Fitting a nanobody to the strands of DUF170

The site on DUF170, a target from Prochlorococcus, poses a mixed chemical problem. Valines and isoleucines lie beside acidic side chains, a lysine and exposed backbone, so a binder has to cover greasy surface without stranding the polar groups next to it.

The target sequence: MKIIVNGKEKNIEIGNEKALLSSALKLLGYKPKTIVVEVNDLIINSNKWDNQILKEGDKLEIVSIVGGG

The starting binder, a 126-residue nanobody: QVQLVESGGGLVQAGGSLRLSCAASGRTSSILFMGWFRQAQGKEREFVATILWRLGRPYYTNSVKGRFTISRDDATNTVYLQMNSLKPEDTAIYYCAAILRGDDEPSLGESGFRYWGQGTQVTVSS

Folding the sequences together gives this model.
């Protein structure tokens, strides 16, 4: 499936299951508890990532929160 | 795509308080984070605090927790840094910074912020 991550198109393959946000983040190489995630301009709290279903064309903004100090 | 203008810097005695403001103009509807860095003379610029704009969720470096409070006014696109219990080690140029949606490799470190103000001097005398 194709999604937009930080303004760039990405093609991800999550297999035959629902396209969970948690699975997409893992495939993209992000570590849990190190990021803030917005899907289509809505912040998705980390306790909901295993329940958020992605669809074709979804826009993700992923910001690392472990830089500096 | 945004301009950031800081204000509120100055000279203050140790133990005192100061409030910084940073007003954003331009593509302000795309702001994801807004916050503050500081650079003391002879040191690298370091993260101080930021706020996740939509939720108002703050993030702080450890040395300022409990003393500094970041807040925002969505109506005026302005972020504030309330600095209490100031110490001489807080002396620095304070820079406003922003992350917009679509920015490449965003993070709360210096390299992750793409938009910067001119800086405002804060001097804490002993």

All structures and binding outcomes here are computed from modelled complexes, and none is measured. Residues are numbered sequentially along each chain, not by an antibody scheme. Every mutation is in the binder, and each mutant is compared with the working design, the best one so far.

1. L108->T alters CDR3, where the leucine rests against target I65 and forms a backbone-to-backbone hydrogen bond with S64. The mutation is predicted to impair binding. The mutant has no reliable placement on the target. Threonine is shorter and more polar, and probably covers I65 less well.

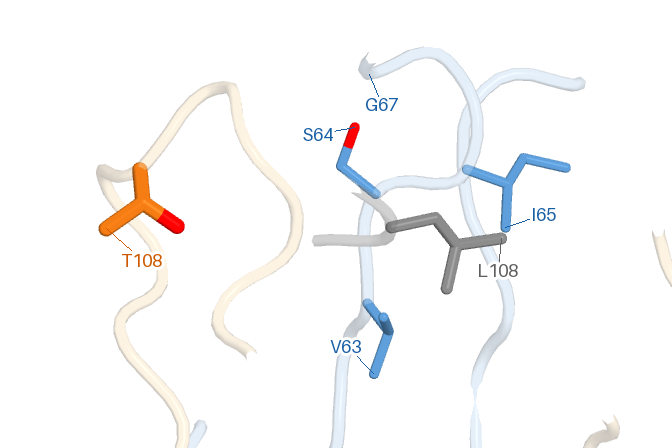
L108->T, overlaid on the earlier design's pose near target S64 and I65, with the old side chain gray, the new one orange and target residues blue. Here and below, any dashes link polar atoms that lie close in one sampled model; the text follows the consensus of the predictions, so the two can differ.

2. R114->K swaps a CDR3 arginine that has no lasting contact with the target. The computed verdict is neutral. Lysine makes no steady contact either and keeps the charge, which likely explains the tie. The working design retains R114.

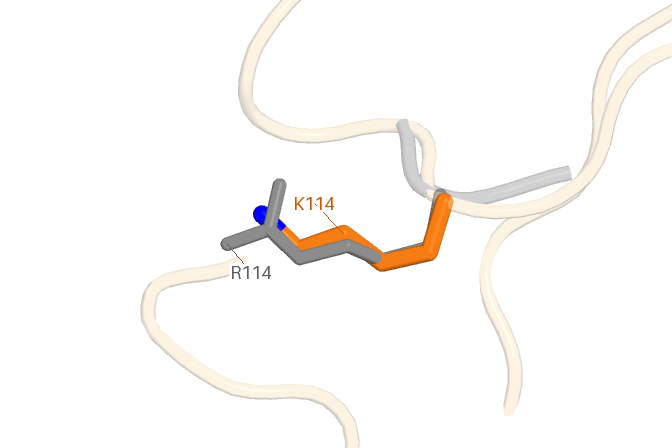
R114->K, with no target residue near enough to draw.

3. L108->W puts a large aromatic in place of the leucine beside target S64 and I65. This mutant shows a loss in predicted affinity. Its binding mode is uncertain, but the rigid ring may be too bulky to sit where the backbones pair.

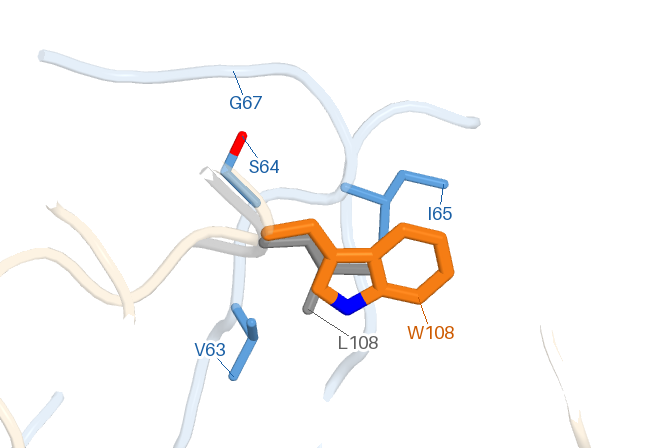
L108->W beside target V63, S64, I65 and G67.

4. L55->R gives a positive charge to a CDR2 position that leans on target I43. It appears to weaken binding in the model. No trustworthy pose emerges. One possibility is that another long cation is unwelcome in a loop already carrying R54 and R57.

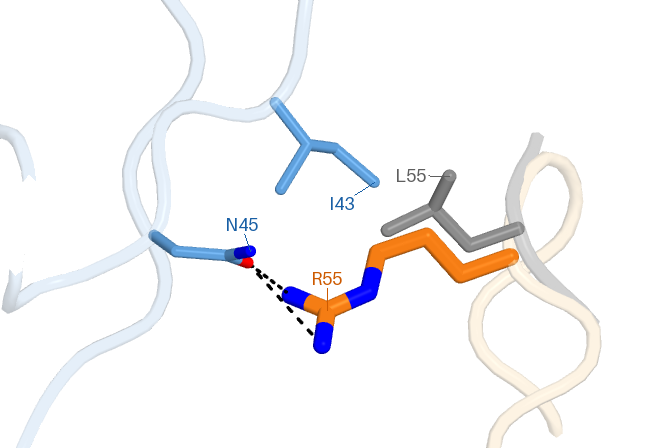
L55->R near target I43 and N45.

5. L108->M tries a flexible, similarly sized side chain for the leucine against target I65. Introduced into this binder, it lowers predicted binding. The complex again lacks a dependable pose. With threonine, tryptophan and methionine all behind, leucine's branched shape seems to matter as well as its hydrophobicity.

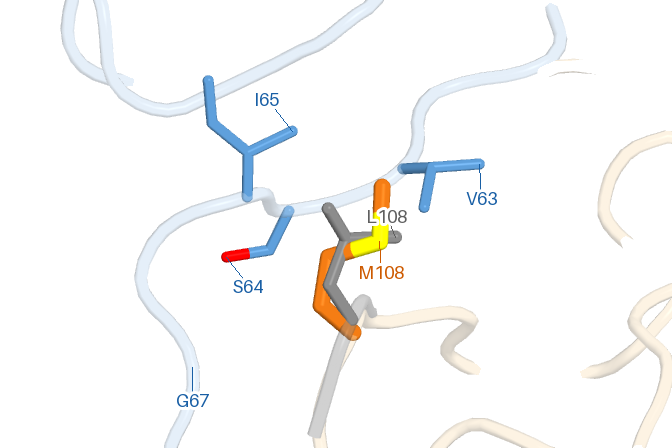
L108->M with target V63, S64, I65 and G67.

6. D104->L removes the CDR3 aspartate's salt bridge to target K8. The prediction comes back as a loss. The mutant cannot be placed with confidence, plausibly because leucine offers the lysine's charge no partner.

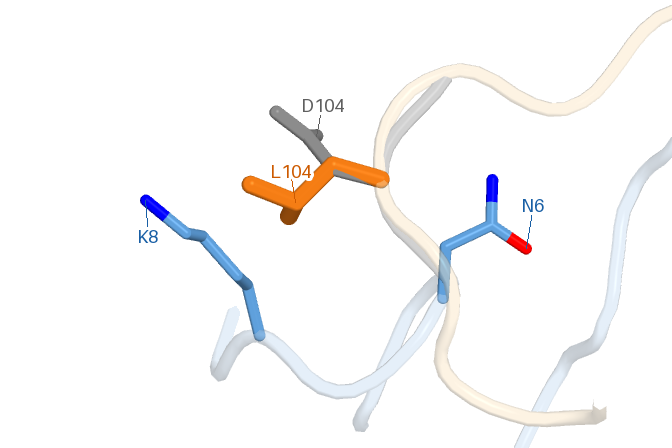
D104->L next to target N6 and K8.

7. G109->Q adds a side chain where CDR3 only grazes target G67. Predicted affinity rises. The glutamine lies against G67, probably filling space that glycine leaves empty along this target loop. The working design now carries Q109.

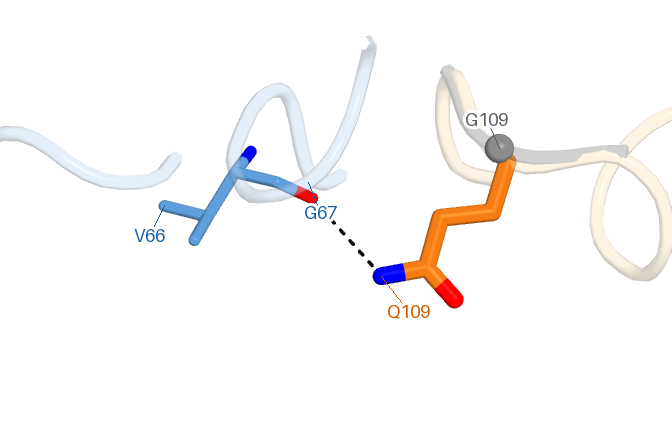
G109->Q alongside target V66 and G67.

8. S107->N enlarges a CDR3 serine that sits against target S64. The change appears to impair modelled binding. Asparagine still touches S64, so the contacts do not explain the drop. It may crowd the backbone hydrogen bonds that its neighbours P106 and L108 make to that residue.

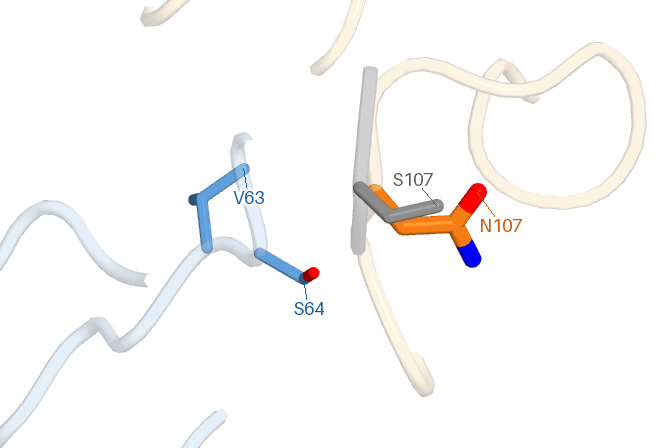
S107->N near target V63 and S64.

9. I99->Y replaces a CDR3 isoleucine that just brushes target V63. In this binder, the mutation is expected to impair binding severely. No convincing pose is found. Since I99 hardly contacts the target, its job may be to support the loop, which a larger ring could distort.

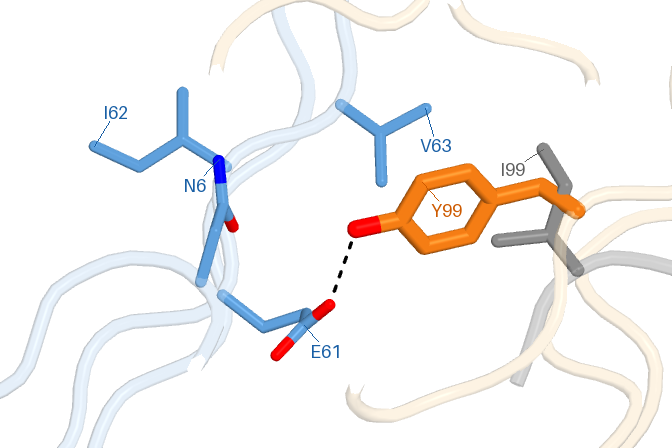
I99->Y with target N6, E61, I62 and V63.

10. G102->L changes a CDR3 glycine whose backbone hydrogen-bonds to target E61. The computed verdict is a large loss. The mutant has no well-defined position on the target. Glycine allows close approach and unusual backbone angles, and leucine could deny the loop either.

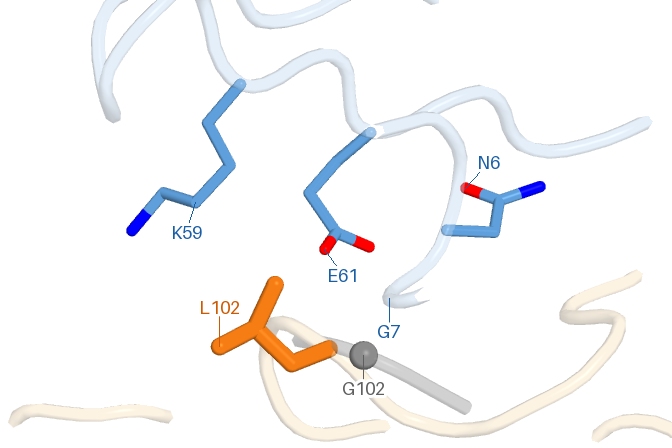
G102->L near target N6, G7, K59 and E61.

11. R54->S shortens a CDR2 arginine that hydrogen-bonds to the backbone of target D41. The mutant makes a large gain in predicted affinity. Serine gives up that bond and merely skims I43, so the contacts alone do not account for it. Shedding a long side chain may let CDR2 settle more comfortably. S54 joins Q109 in the working design.

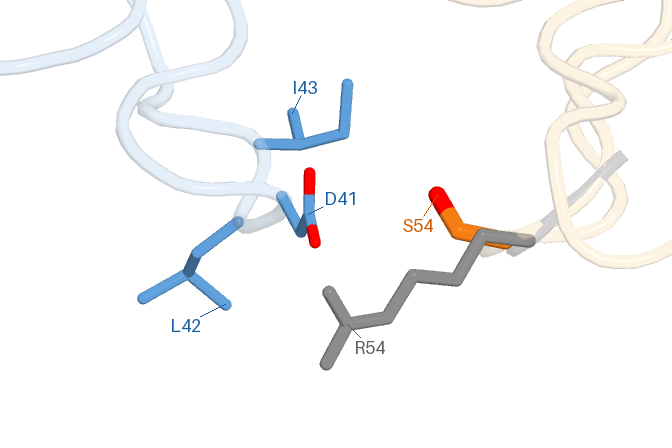
R54->S beside target D41, L42 and I43.

12. S107->N returns, now with S54 present, at the serine touching target S64. It appears to reduce predicted binding here too. Asparagine keeps the contact as before, and the repeat suggests a local preference for the smaller residue.

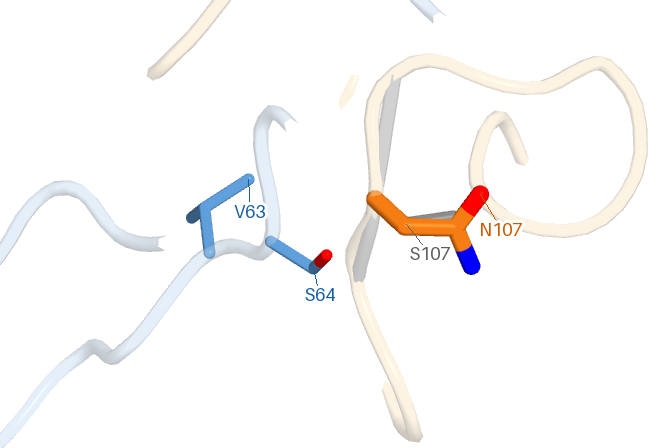
S107->N in the S54 background, with target V63 and S64.

13. F33->Y adds a hydroxyl to the CDR1 ring that covers target V36 and V63. This small addition is predicted to impair binding greatly. The resulting pose is unreliable. A hydroxyl pressed against valines would have to shed water without finding a hydrogen-bond partner, a likely cost.

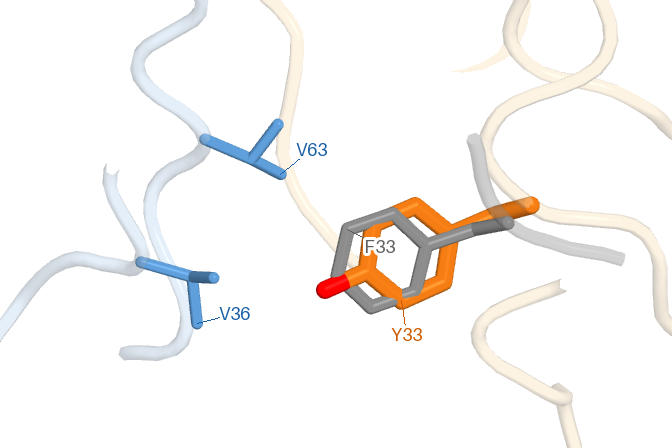
F33->Y at target V36 and V63.

14. F33->A takes the same ring away from target V36 and V63 altogether. The modelled result is a heavy loss. Alanine holds no steady contact, and binder F47 leaves target G68. Binder L32 picks up E38 and V63, and S54 hydrogen-bonds to E38, but these do not compensate. The valines seem to want a large, fully nonpolar cover.

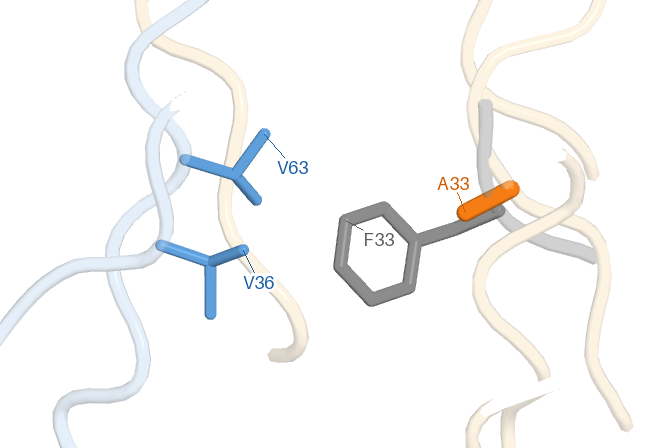
F33->A at target V36 and V63.

15. L55->D puts an acid in place of the CDR2 leucine on target I43. Predicted affinity improves. Aspartate scarcely reaches I43, while binder L32 gains contact with E38 and V63, and S54 hydrogen-bonds to E38. Those contacts also arise with F33->A, so they are no guarantee of a gain. A short acid may suit this loop better than leucine or the arginine tried earlier, perhaps by offsetting binder R57. The working design takes on D55.

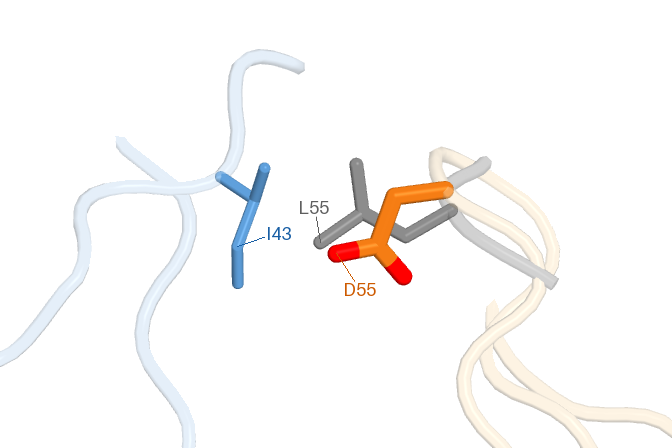
L55->D near target I43.

16. R101->Y replaces the CDR3 arginine that forms salt bridges with target E38 and D41 and lies against D41 and E61. It appears to cut predicted binding sharply. Tyrosine touches the same acids and hydrogen-bonds to E38. Binder R57 gains I43, while L32 loses E38 and V63. A neutral ring can occupy the space, but probably cannot replace the positive charge.

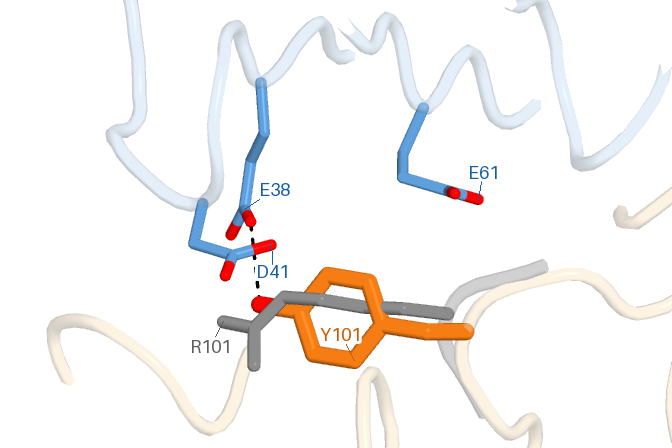
R101->Y among target E38, D41 and E61.

17. S54->F puts an aromatic ring where the serine now hydrogen-bonds to target E38. Introduced into the working design, it weakens modelled binding. Phenylalanine settles on L42 and I43, and binder R101 adds packing against E38, but the serine's bond and L32's contact with E38 disappear. Like the result with arginine, this suggests that position 54 prefers a small residue.

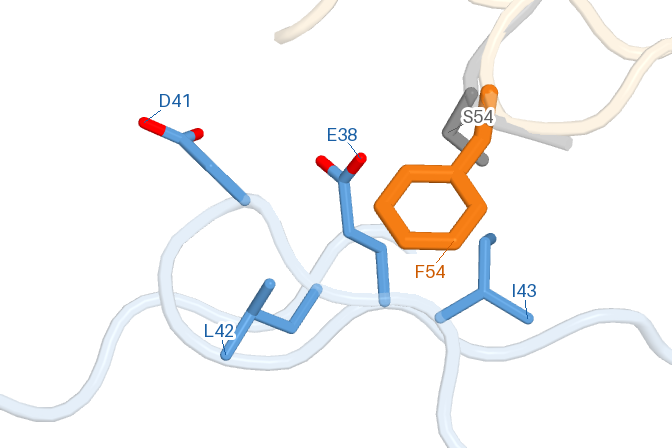
S54->F with target E38, D41, L42 and I43.

18. R101->F sets a plain ring in place of the arginine among target E38, D41 and E61. The computed verdict is a large loss. No credible pose remains. Phenylalanine lacks charge, as tyrosine does, which supports the idea that this acidic patch needs a cation.

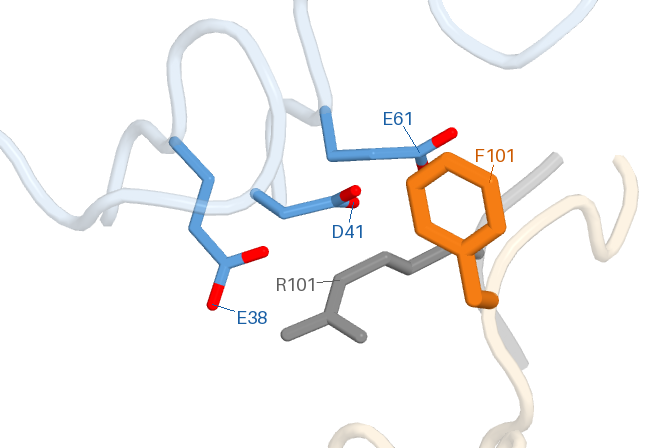
R101->F among target E38, D41 and E61.

The best design overall carries G109->Q, R54->S and L55->D. Its predicted binding is far better than the starting nanobody's, and its interface is modelled with confidence.

Its sequence: QVQLVESGGGLVQAGGSLRLSCAASGRTSSILFMGWFRQAQGKEREFVATILWSDGRPYYTNSVKGRFTISRDDATNTVYLQMNSLKPEDTAIYYCAAILRGDDEPSLQESGFRYWGQGTQVTVSS

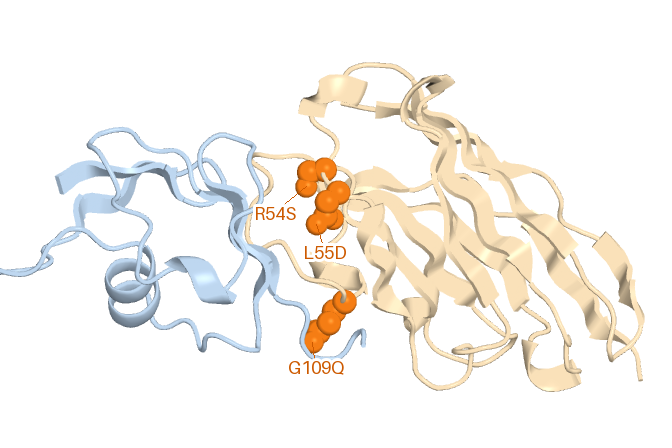
The whole final complex, with the target pale blue, the binder pale orange and the side chains that differ from the start as orange spheres.

Against this target, the predictions favor a CDR3 that follows the strand from E61 to S64. Binder G102 hydrogen-bonds to E61 through its backbone, P106 and L108 pair with the backbone of S64, and L108 covers I65. Glycine at 102, serine at 107 and leucine at 108 beat every replacement tried. Glutamine suits 109, where it hydrogen-bonds to the backbone of target V66 in the final model.

The models also favor matched charges, with binder R101 facing target E38 and D41, and D104 facing K8. Target V63 is best covered by phenylalanine at binder position 33. In CDR2, short polar residues do best, with S54 reaching target E38 and aspartate at 55, while L52, R57 and Y59 contact target I43, N45 and I65 respectively. The changes to avoid are added bulk at 54, 99, 102 or 107, arginine at 55, a hydroxyl or a missing ring at 33, and uncharged replacements at 101 or 104.